# Fitting a nanobody to a CheY-like receiver domain

How does a binder cover a patch of leucine, methionine and valine when charged side chains crowd around it? Burying nonpolar surface is generally favorable, but taking water away from a charge is costly. That is the problem posed by this largely helical site on a CheY-like response regulator receiver domain protein from Anaeromyxobacter.

Target sequence: MDAPAPHRILVVDDNEILRTLLAQALESGGYVALAADSAESALDVARFDPPDLCVVDEVMPGMRGSDLIRVFRASPDPRLRTMPIIGLSGVAGADRALLEAGADVAIRKPFAEGPLLELVGRWLARVPGPTLVHG

Starting nanobody: QWQLVESGGGLVQAGGSLRLSCTASGFTLSSFLMAWYRQTAGNEREWVAFIISDGDTVYAKSVKGRFTISRDNAKNTVYLQMNSLKPEDTAVYYCATIAKAPGTSEHNMYWGQGTPVTVSS

Here is the predicted structure of the unmutated complex.
């Protein structure tokens, strides 16, 4: 029996309500949700439990989502360096900052859960694993 | 040529203090995220502190409240003030930044050579 383990998705957002809603949506989609309320917490979680994909909000106190993305993309750990990253944008210019930092896609808040789950599935299918032919 | 040069490491007794410096050359550090990482024997480098371009700071849980990252833009230098040092802080400390090399669109990590810190009990 070689069924793959569920993908682990890190959600980074200082807004408790949105973070909870995102985690619930991801879990209903069959993923394991890892939650972080700050970039500081996200770095700590990623060090001990590297995720397969990250969903990150740009606007947070302290280190912004775009700063966190730059840290991931420059990480000595190739799992963090290459993982798919979906940026969340709530203000003008935030989507550009997220994409310039290395997010694979940025989506604007508010967003419907269905389109989010479709993006997560699409970007995970690009990650090396059971479906990757070039491996 | 982009370079980061750390200094200020050494031997100190537990409870003591050290101030590390990192001077950048070949680029202006004020527009970039600057970082301190550390590496203990047999382990991967781990982050310690970040200072972002607007001056906000982020610390690893193990050092928060004891270490302070700061910068002097006129000297193109970032600092790590390390207080209340513990033996588990013994490591090689690396200054780092994430930046685009001129003529590229890719963000790269740029490391200093490292400065060793030993905290004796």
């Amino acid at each position: 029996m070689d069924a793959p383990a569920p993908h682990r998705i890190l959600v980074v957002d200082d807004n408790e309500i949105l973070r909870t809603l995102l985690a619930q949506a991801l879990e209903s989609g069959g993923y394991v949700a890892l939650a972080a309320d700050s970039a500081e917490s996200a770095l700590d979680v990623a060090r001990f439990d590297p995720p397969d994909l990250c969903v990150v909000d740009e606007v947070m106190p302290g280190m912004r989502g775009s700063d966190l993305i730059r840290v991931f993309r420059a990480s000595p750990d190739p799992r963090l360096r290459t993982m798919p990253i979906i940026g969340l944008s709530g203000v003008a210019g935030a989507d550009r900052a997220l994409l310039e930092a290395g997010a694979d896609v940025a989506i604007r808040k508010p967003f419907a859960e269905g389109p989010l789950l479709e993006l997560v599935g699409r970007w995970l299918a690009r990650v090396p694993g059971p479906t990757l032919v070039h491996g | 040529q982009w370079q980061l040069v750390e200094s200020g490491g050494g031997l100190v007794q537990a409870g003591g203090s050290l101030r590390l410096s990192c001077t950048a050359s070949g680029f202006t550090l004020s527009s970039f995220l600057m970082a301190w990482y550390r590496q203990t024997a047999g382990n991967e480098r781990e982050w310690v502190a970040f200072i972002i371009s607007d001056g906000d700071t982020v610390y690893a849980k193990s050092v928060k409240g004891r270490f302070t990252i700061s910068r002097d833009n006129a000297k193109n230098t970032v600092y790590l003030q390390m207080n209340s040092l513990k033996p588990e802080d013994t490591a090689v400390y690396y200054c780092a930044t994430i930046a685009k090399a001129p003529g590229t669109s890719e963000h790269n990590m740029y490391w200093g050579q490292g400065t060793p810190v030993t905290v004796s009990s």

All structures and binding effects here are computed, so experiments might tell a different story. Residues are numbered sequentially along each chain, without an antibody numbering scheme. Each round makes one mutation in the parent sequence, the best design so far, and is judged against it.

## CDR2 and the surface around target E40 and M63

Round 1 makes V58->I in the binder's CDR2, and the modelled interface improves. Both side chains rest against target E40 and M63, so isoleucine's extra carbon probably fills the same space more fully. Elsewhere, binder E46 settles against target R47, and binder W111 meets target P76. I58 joins the parent sequence.

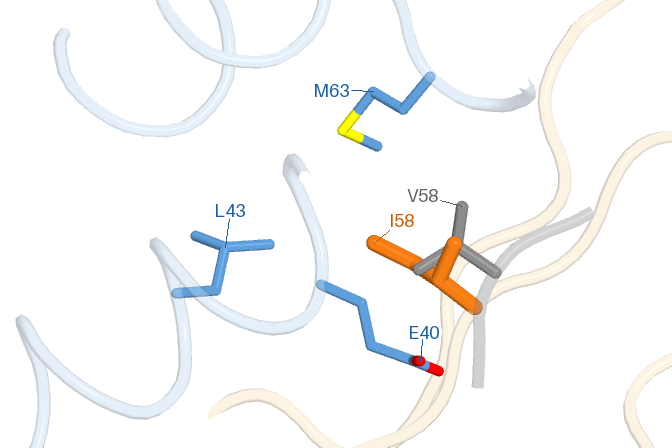
V58->I beside target E40, L43 and M63, with the old side chain in gray, the new one in orange and target residues in blue. Here and below, any dashes link polar atoms that lie close in one sampled model; the description keeps to bonds found in a majority of the models.

Next door, Y59->F gives lower predicted affinity. The backbone hydrogen bond with target E40 survives, and binder H107 even gains a contact with target R73. The tyrosine hydroxyl seems to matter, though the contacts do not show why.

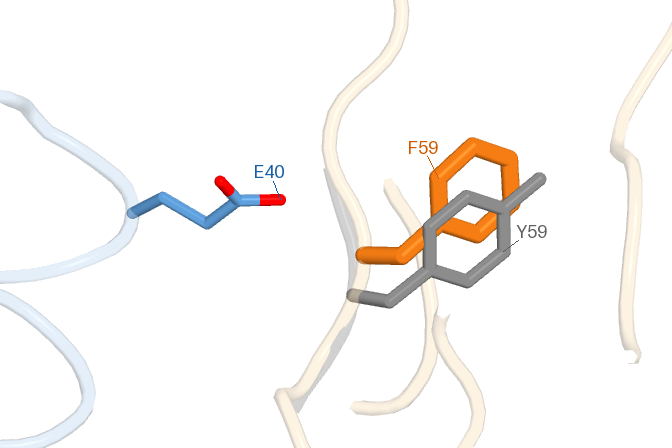
Y59->F with target E40.

Round 3 tries I52->L, also in CDR2, and the predicted effect is negative. Either isomer touches target M63, but binder W111 loses target P76 while binder H107 picks up target R73. Moving the side chain's branch point may shift how the whole nanobody sits.

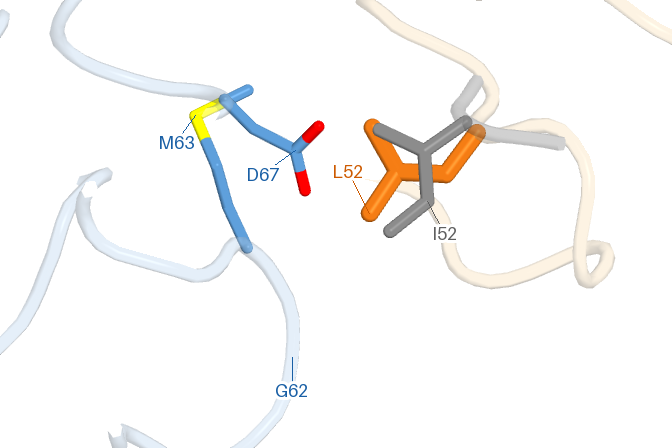
I52->L near target G62, M63 and D67.

Y59->A is predicted to diminish binding. The backbone hydrogen bond to target E40 gives way to a glancing contact. Binder H107 gains target R73, but binder I52 loses target M63, and binder Y37 and W111 both leave target P76. The tyrosine side chain plausibly holds this stretch of backbone in position.

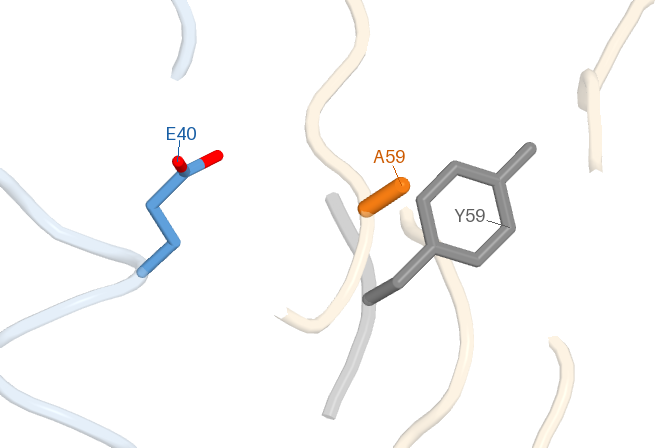
Y59->A with target E40.

With F50->Y in CDR2, the modelled interface deteriorates. Both rings lie against target L43, M63 and V71. Those neighbors are all nonpolar, so the added hydroxyl may be giving up water without finding a hydrogen-bond partner in return.

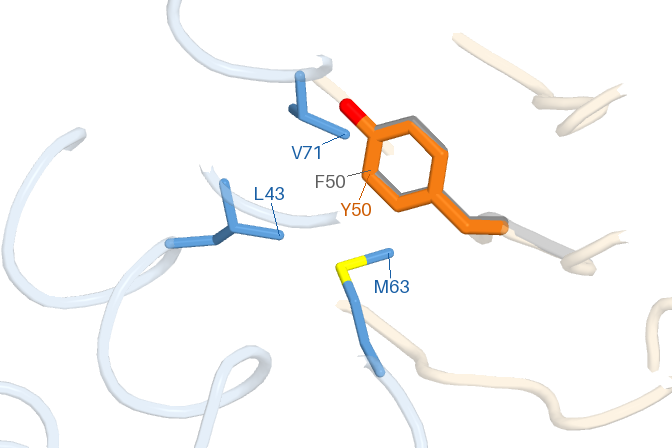
F50->Y among target L43, M63 and V71.

## The loops around target D67 and R70

Round 6 puts S105->Y in CDR3, and predicted affinity is far lower. The serine has no consistent contact with the target, and the tyrosine variant cannot be placed reliably. A bulky ring might disturb the loop, but no contact explains the result.

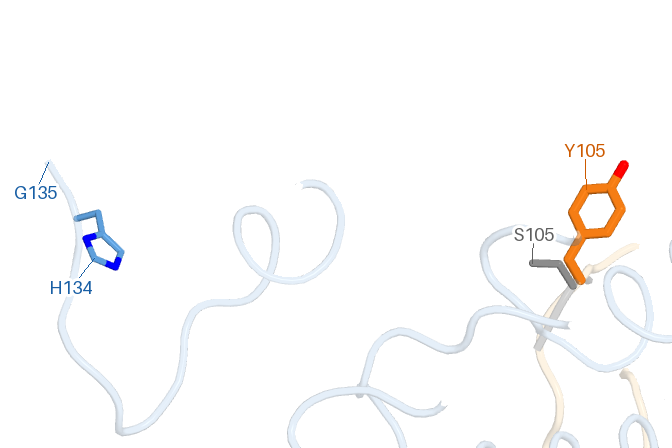
S105->Y with target H134 and G135.

Back in CDR2, I52->D has a strongly negative predicted effect. The parent's isoleucine leans on target M63, whereas the aspartate variant has no dependable binding orientation. Trading a nonpolar contact for a charge, close to the target's acidic D67, is a likely cause.

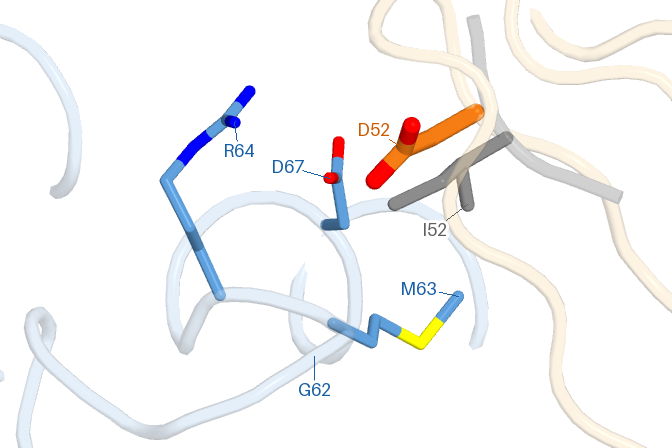
I52->D near target G62, M63, R64 and D67.

In CDR1, L33->I is predicted to boost binding. Leucine only grazes target M63, D67 and V71, while isoleucine sits firmly against D67 and R70. The two have the same atoms, which suggests that branching nearer the backbone puts their bulk where this helix can meet it. I33 is carried forward.

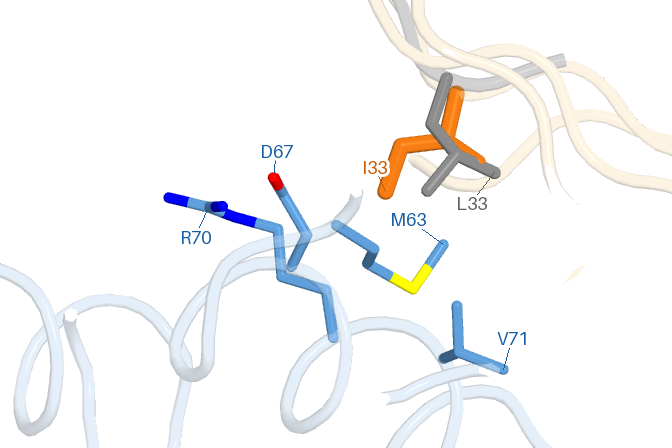
L33->I facing target M63, D67, R70 and V71.

## CDR3 and the surface around target A74

Round 9 introduces H107->W, and predicted affinity is higher. Histidine contacts target R70 and hydrogen-bonds to the backbone of target A101. Tryptophan keeps both interactions, spreads over target R73 and A101, and adds a hydrogen bond to the backbone of target E100. An indole probably suits this spot because it offers both a broad face for arginine side chains and an NH for backbone carbonyls. The parent sequence now holds I33, I58 and W107.

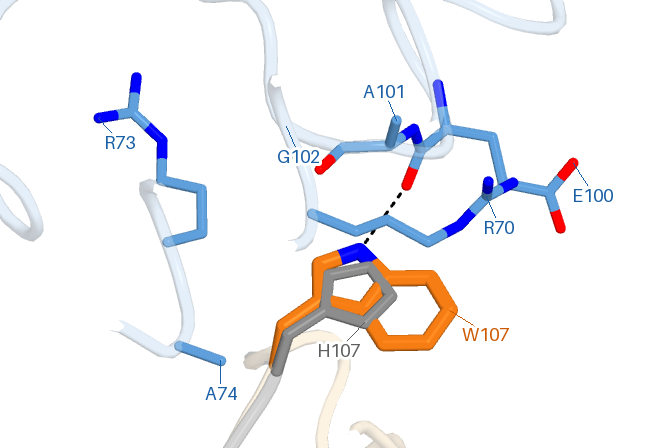
H107->W with target R70, R73, E100 and A101.

After M109->W, the modelled interface deteriorates sharply. Either residue contacts target A74, but the surroundings change. Binder W47 gains target E40 and binder W107 gains A74, while binder Y37 loses target P76 and binder K64 no longer lies against E40. Even relief of a like-charge approach between binder E44 and target D77 does not compensate. The larger ring may force a poorer overall fit.

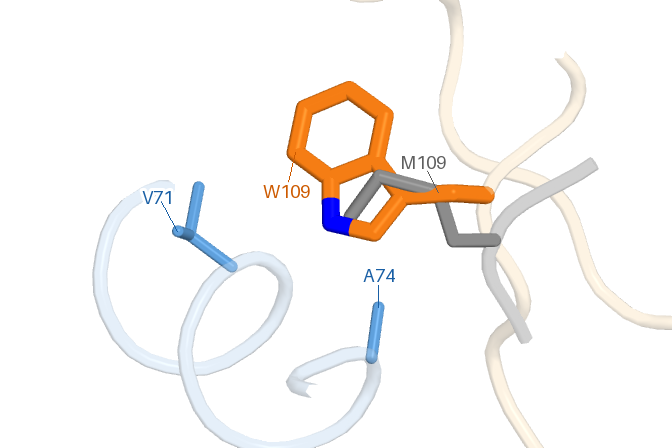
M109->W beside target V71 and A74.

I98->D, near the start of CDR3, is predicted to diminish binding greatly. Isoleucine nestles against target R70, V71 and A74, and with aspartate no convincing complex emerges. Although an acid could pair with arginine, this position apparently needs nonpolar contact with the helix.

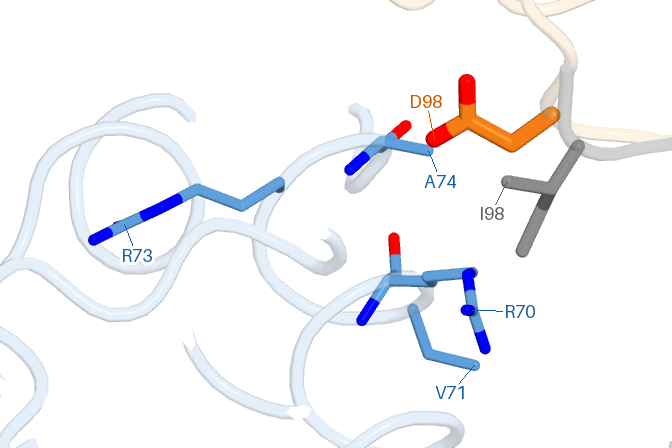
I98->D laid onto the parent's pose, with target R70, V71, R73 and A74.

Round 12 tries I98->L, and predicted affinity is again far lower. The parent's fit against target R70, V71 and A74 gives way to an uncertain placement. Leucine is about as large and hydrophobic as isoleucine, so the position seems to demand a particular shape as well.

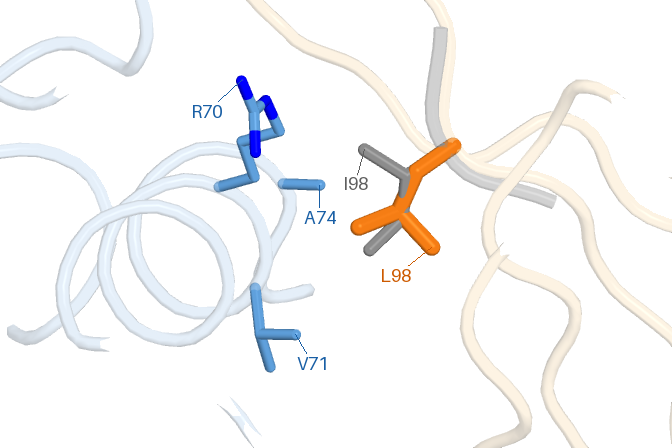
I98->L with target R70, V71 and A74.

## The target's D67 helix and neighboring G62 loop

The predicted effect of I33->E in CDR1 is strongly negative. Isoleucine rests on target D67 and R70, while the glutamate variant finds no well-defined position. Repulsion from D67 and the cost of burying a charge may outweigh any attraction to R70.

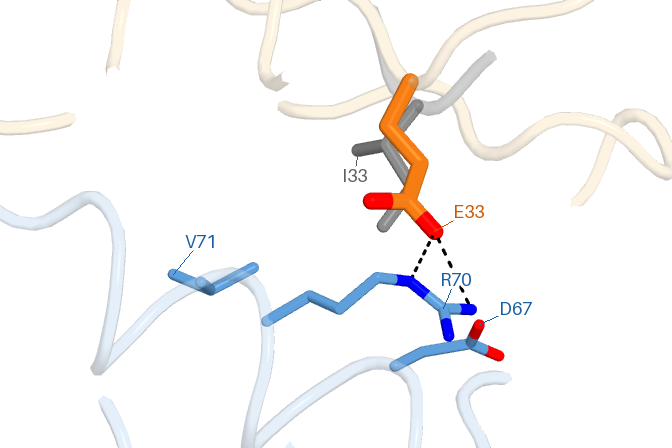
I33->E facing target D67, R70 and V71.

In CDR2, D56->S leaves predicted affinity about the same. Both residues touch target G62, which suggests that the negative charge contributes little here. The parent sequence keeps D56.

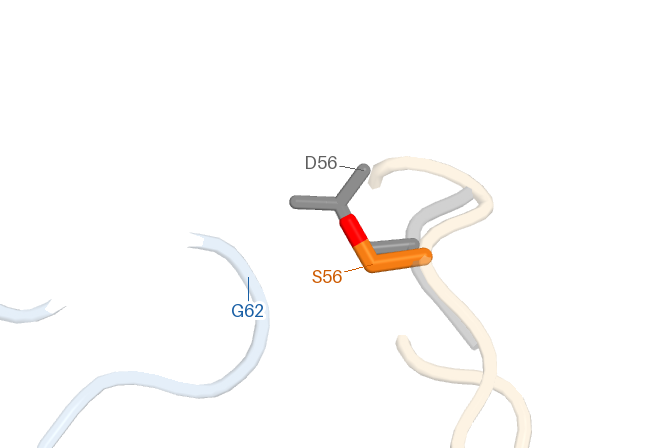
D56->S beside target G62.

With I33->A, the modelled interface deteriorates severely. The isoleucine that meets target D67 and R70 shrinks to a methyl group, and the complex can no longer be modelled with confidence. Alanine adds no charge, so losing well-placed bulk appears to be damaging in itself.

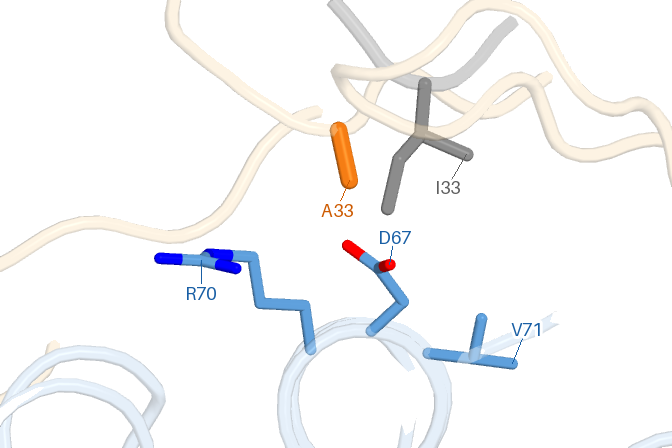
I33->A facing target D67, R70 and V71.

Round 16 makes N108->F in CDR3, and the predicted effect is neutral. Asparagine and phenylalanine each just brush target A74, so the added ring seems to find little surface to cover. N108 stays.

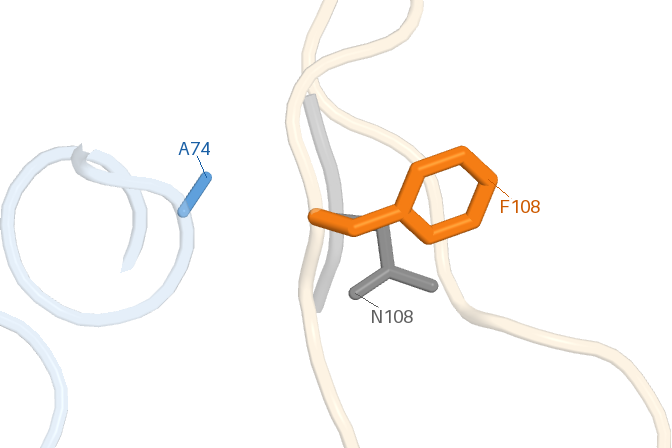
N108->F near target A74.

D56->Y is predicted to boost binding. Where aspartate reaches only target G62, tyrosine covers both G62 and M63, although binder F50 gives up its own contact with M63. Glycine leaves its backbone exposed, and a flat ring is plausibly a good match for that surface. Y56 enters the parent sequence.

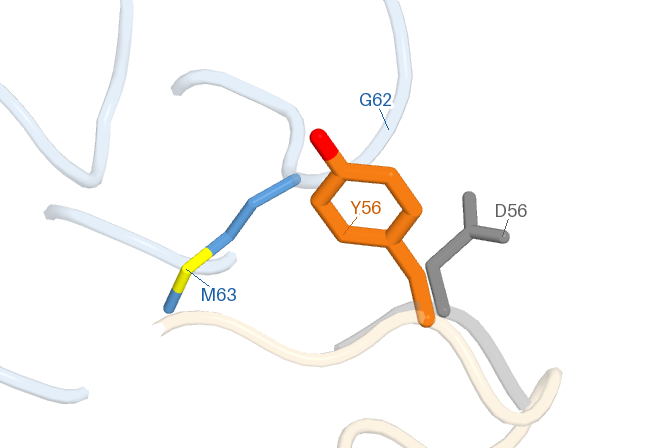
D56->Y beside target G62 and M63.

Following Y56->F, predicted affinity is essentially unchanged. Phenylalanine covers target G62 and M63 just as tyrosine does. Together with the serine result, this points to the ring as the useful feature, with the hydroxyl optional. Y56 is retained.

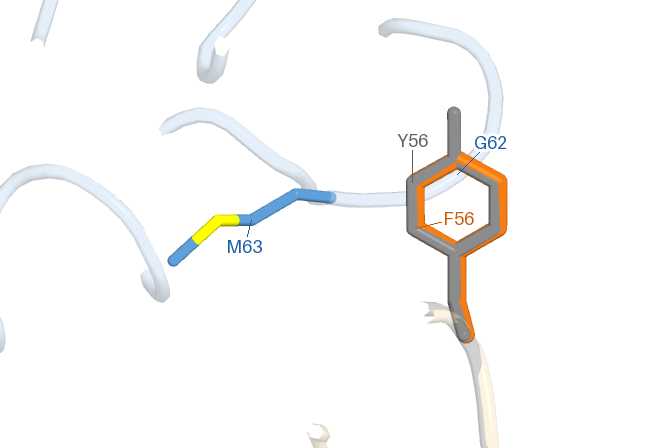
Y56->F beside target G62 and M63.

## The whole interface

The best design combines L33->I + D56->Y + V58->I + H107->W. Its predicted affinity is far higher than that of the starting nanobody, and its interface is modelled with confidence.

Final nanobody: QWQLVESGGGLVQAGGSLRLSCTASGFTLSSFIMAWYRQTAGNEREWVAFIISDGYTIYAKSVKGRFTISRDNAKNTVYLQMNSLKPEDTAVYYCATIAKAPGTSEWNMYWGQGTPVTVSS

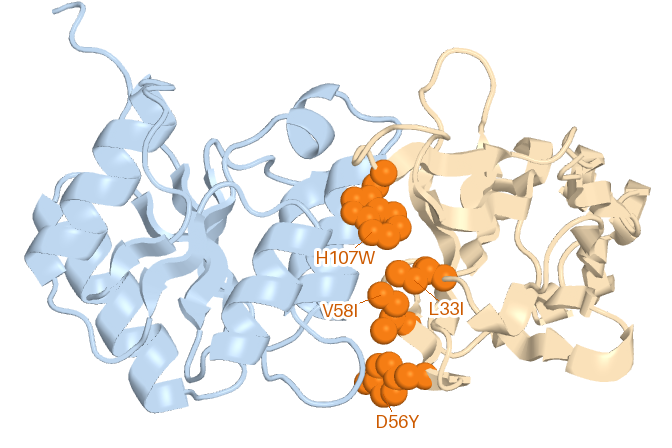
The final complex, with the target in pale blue, the binder in pale orange and the side chains that differ from the start as orange spheres.

Along the target helix bearing D67, R70, V71 and A74, the predictions favor nonpolar side chains of a specific shape: isoleucine at binder positions 33 and 98, and methionine over tryptophan at 109. At binder position 107 they favor tryptophan, which lies against target R70 and R73 while hydrogen-bonding to the target backbone at E100 and A101.

Across target L43, G62, M63 and V71, the preferred binder residues are phenylalanine at 50, isoleucine at 52 and 58, and an aromatic ring at 56. Tyrosine is preferred at 59, which makes a backbone hydrogen bond with target E40. The framework adds salt bridges from binder E46 to target R47 and from binder K64 to target E40, while binder W47 covers target L43 and binder Y37 and W111 meet target P76. No round tests these framework residues.

The predictions argue against acids at binder positions 33, 52 and 98, and against treating leucine as a stand-in for isoleucine at any of them. They also disfavor alanine at 33 or 59, adding a hydroxyl at 50 or removing it at 59, and tyrosine at 105. Larger rings earn a predicted gain where they reach additional target surface, as they do at binder positions 56 and 107.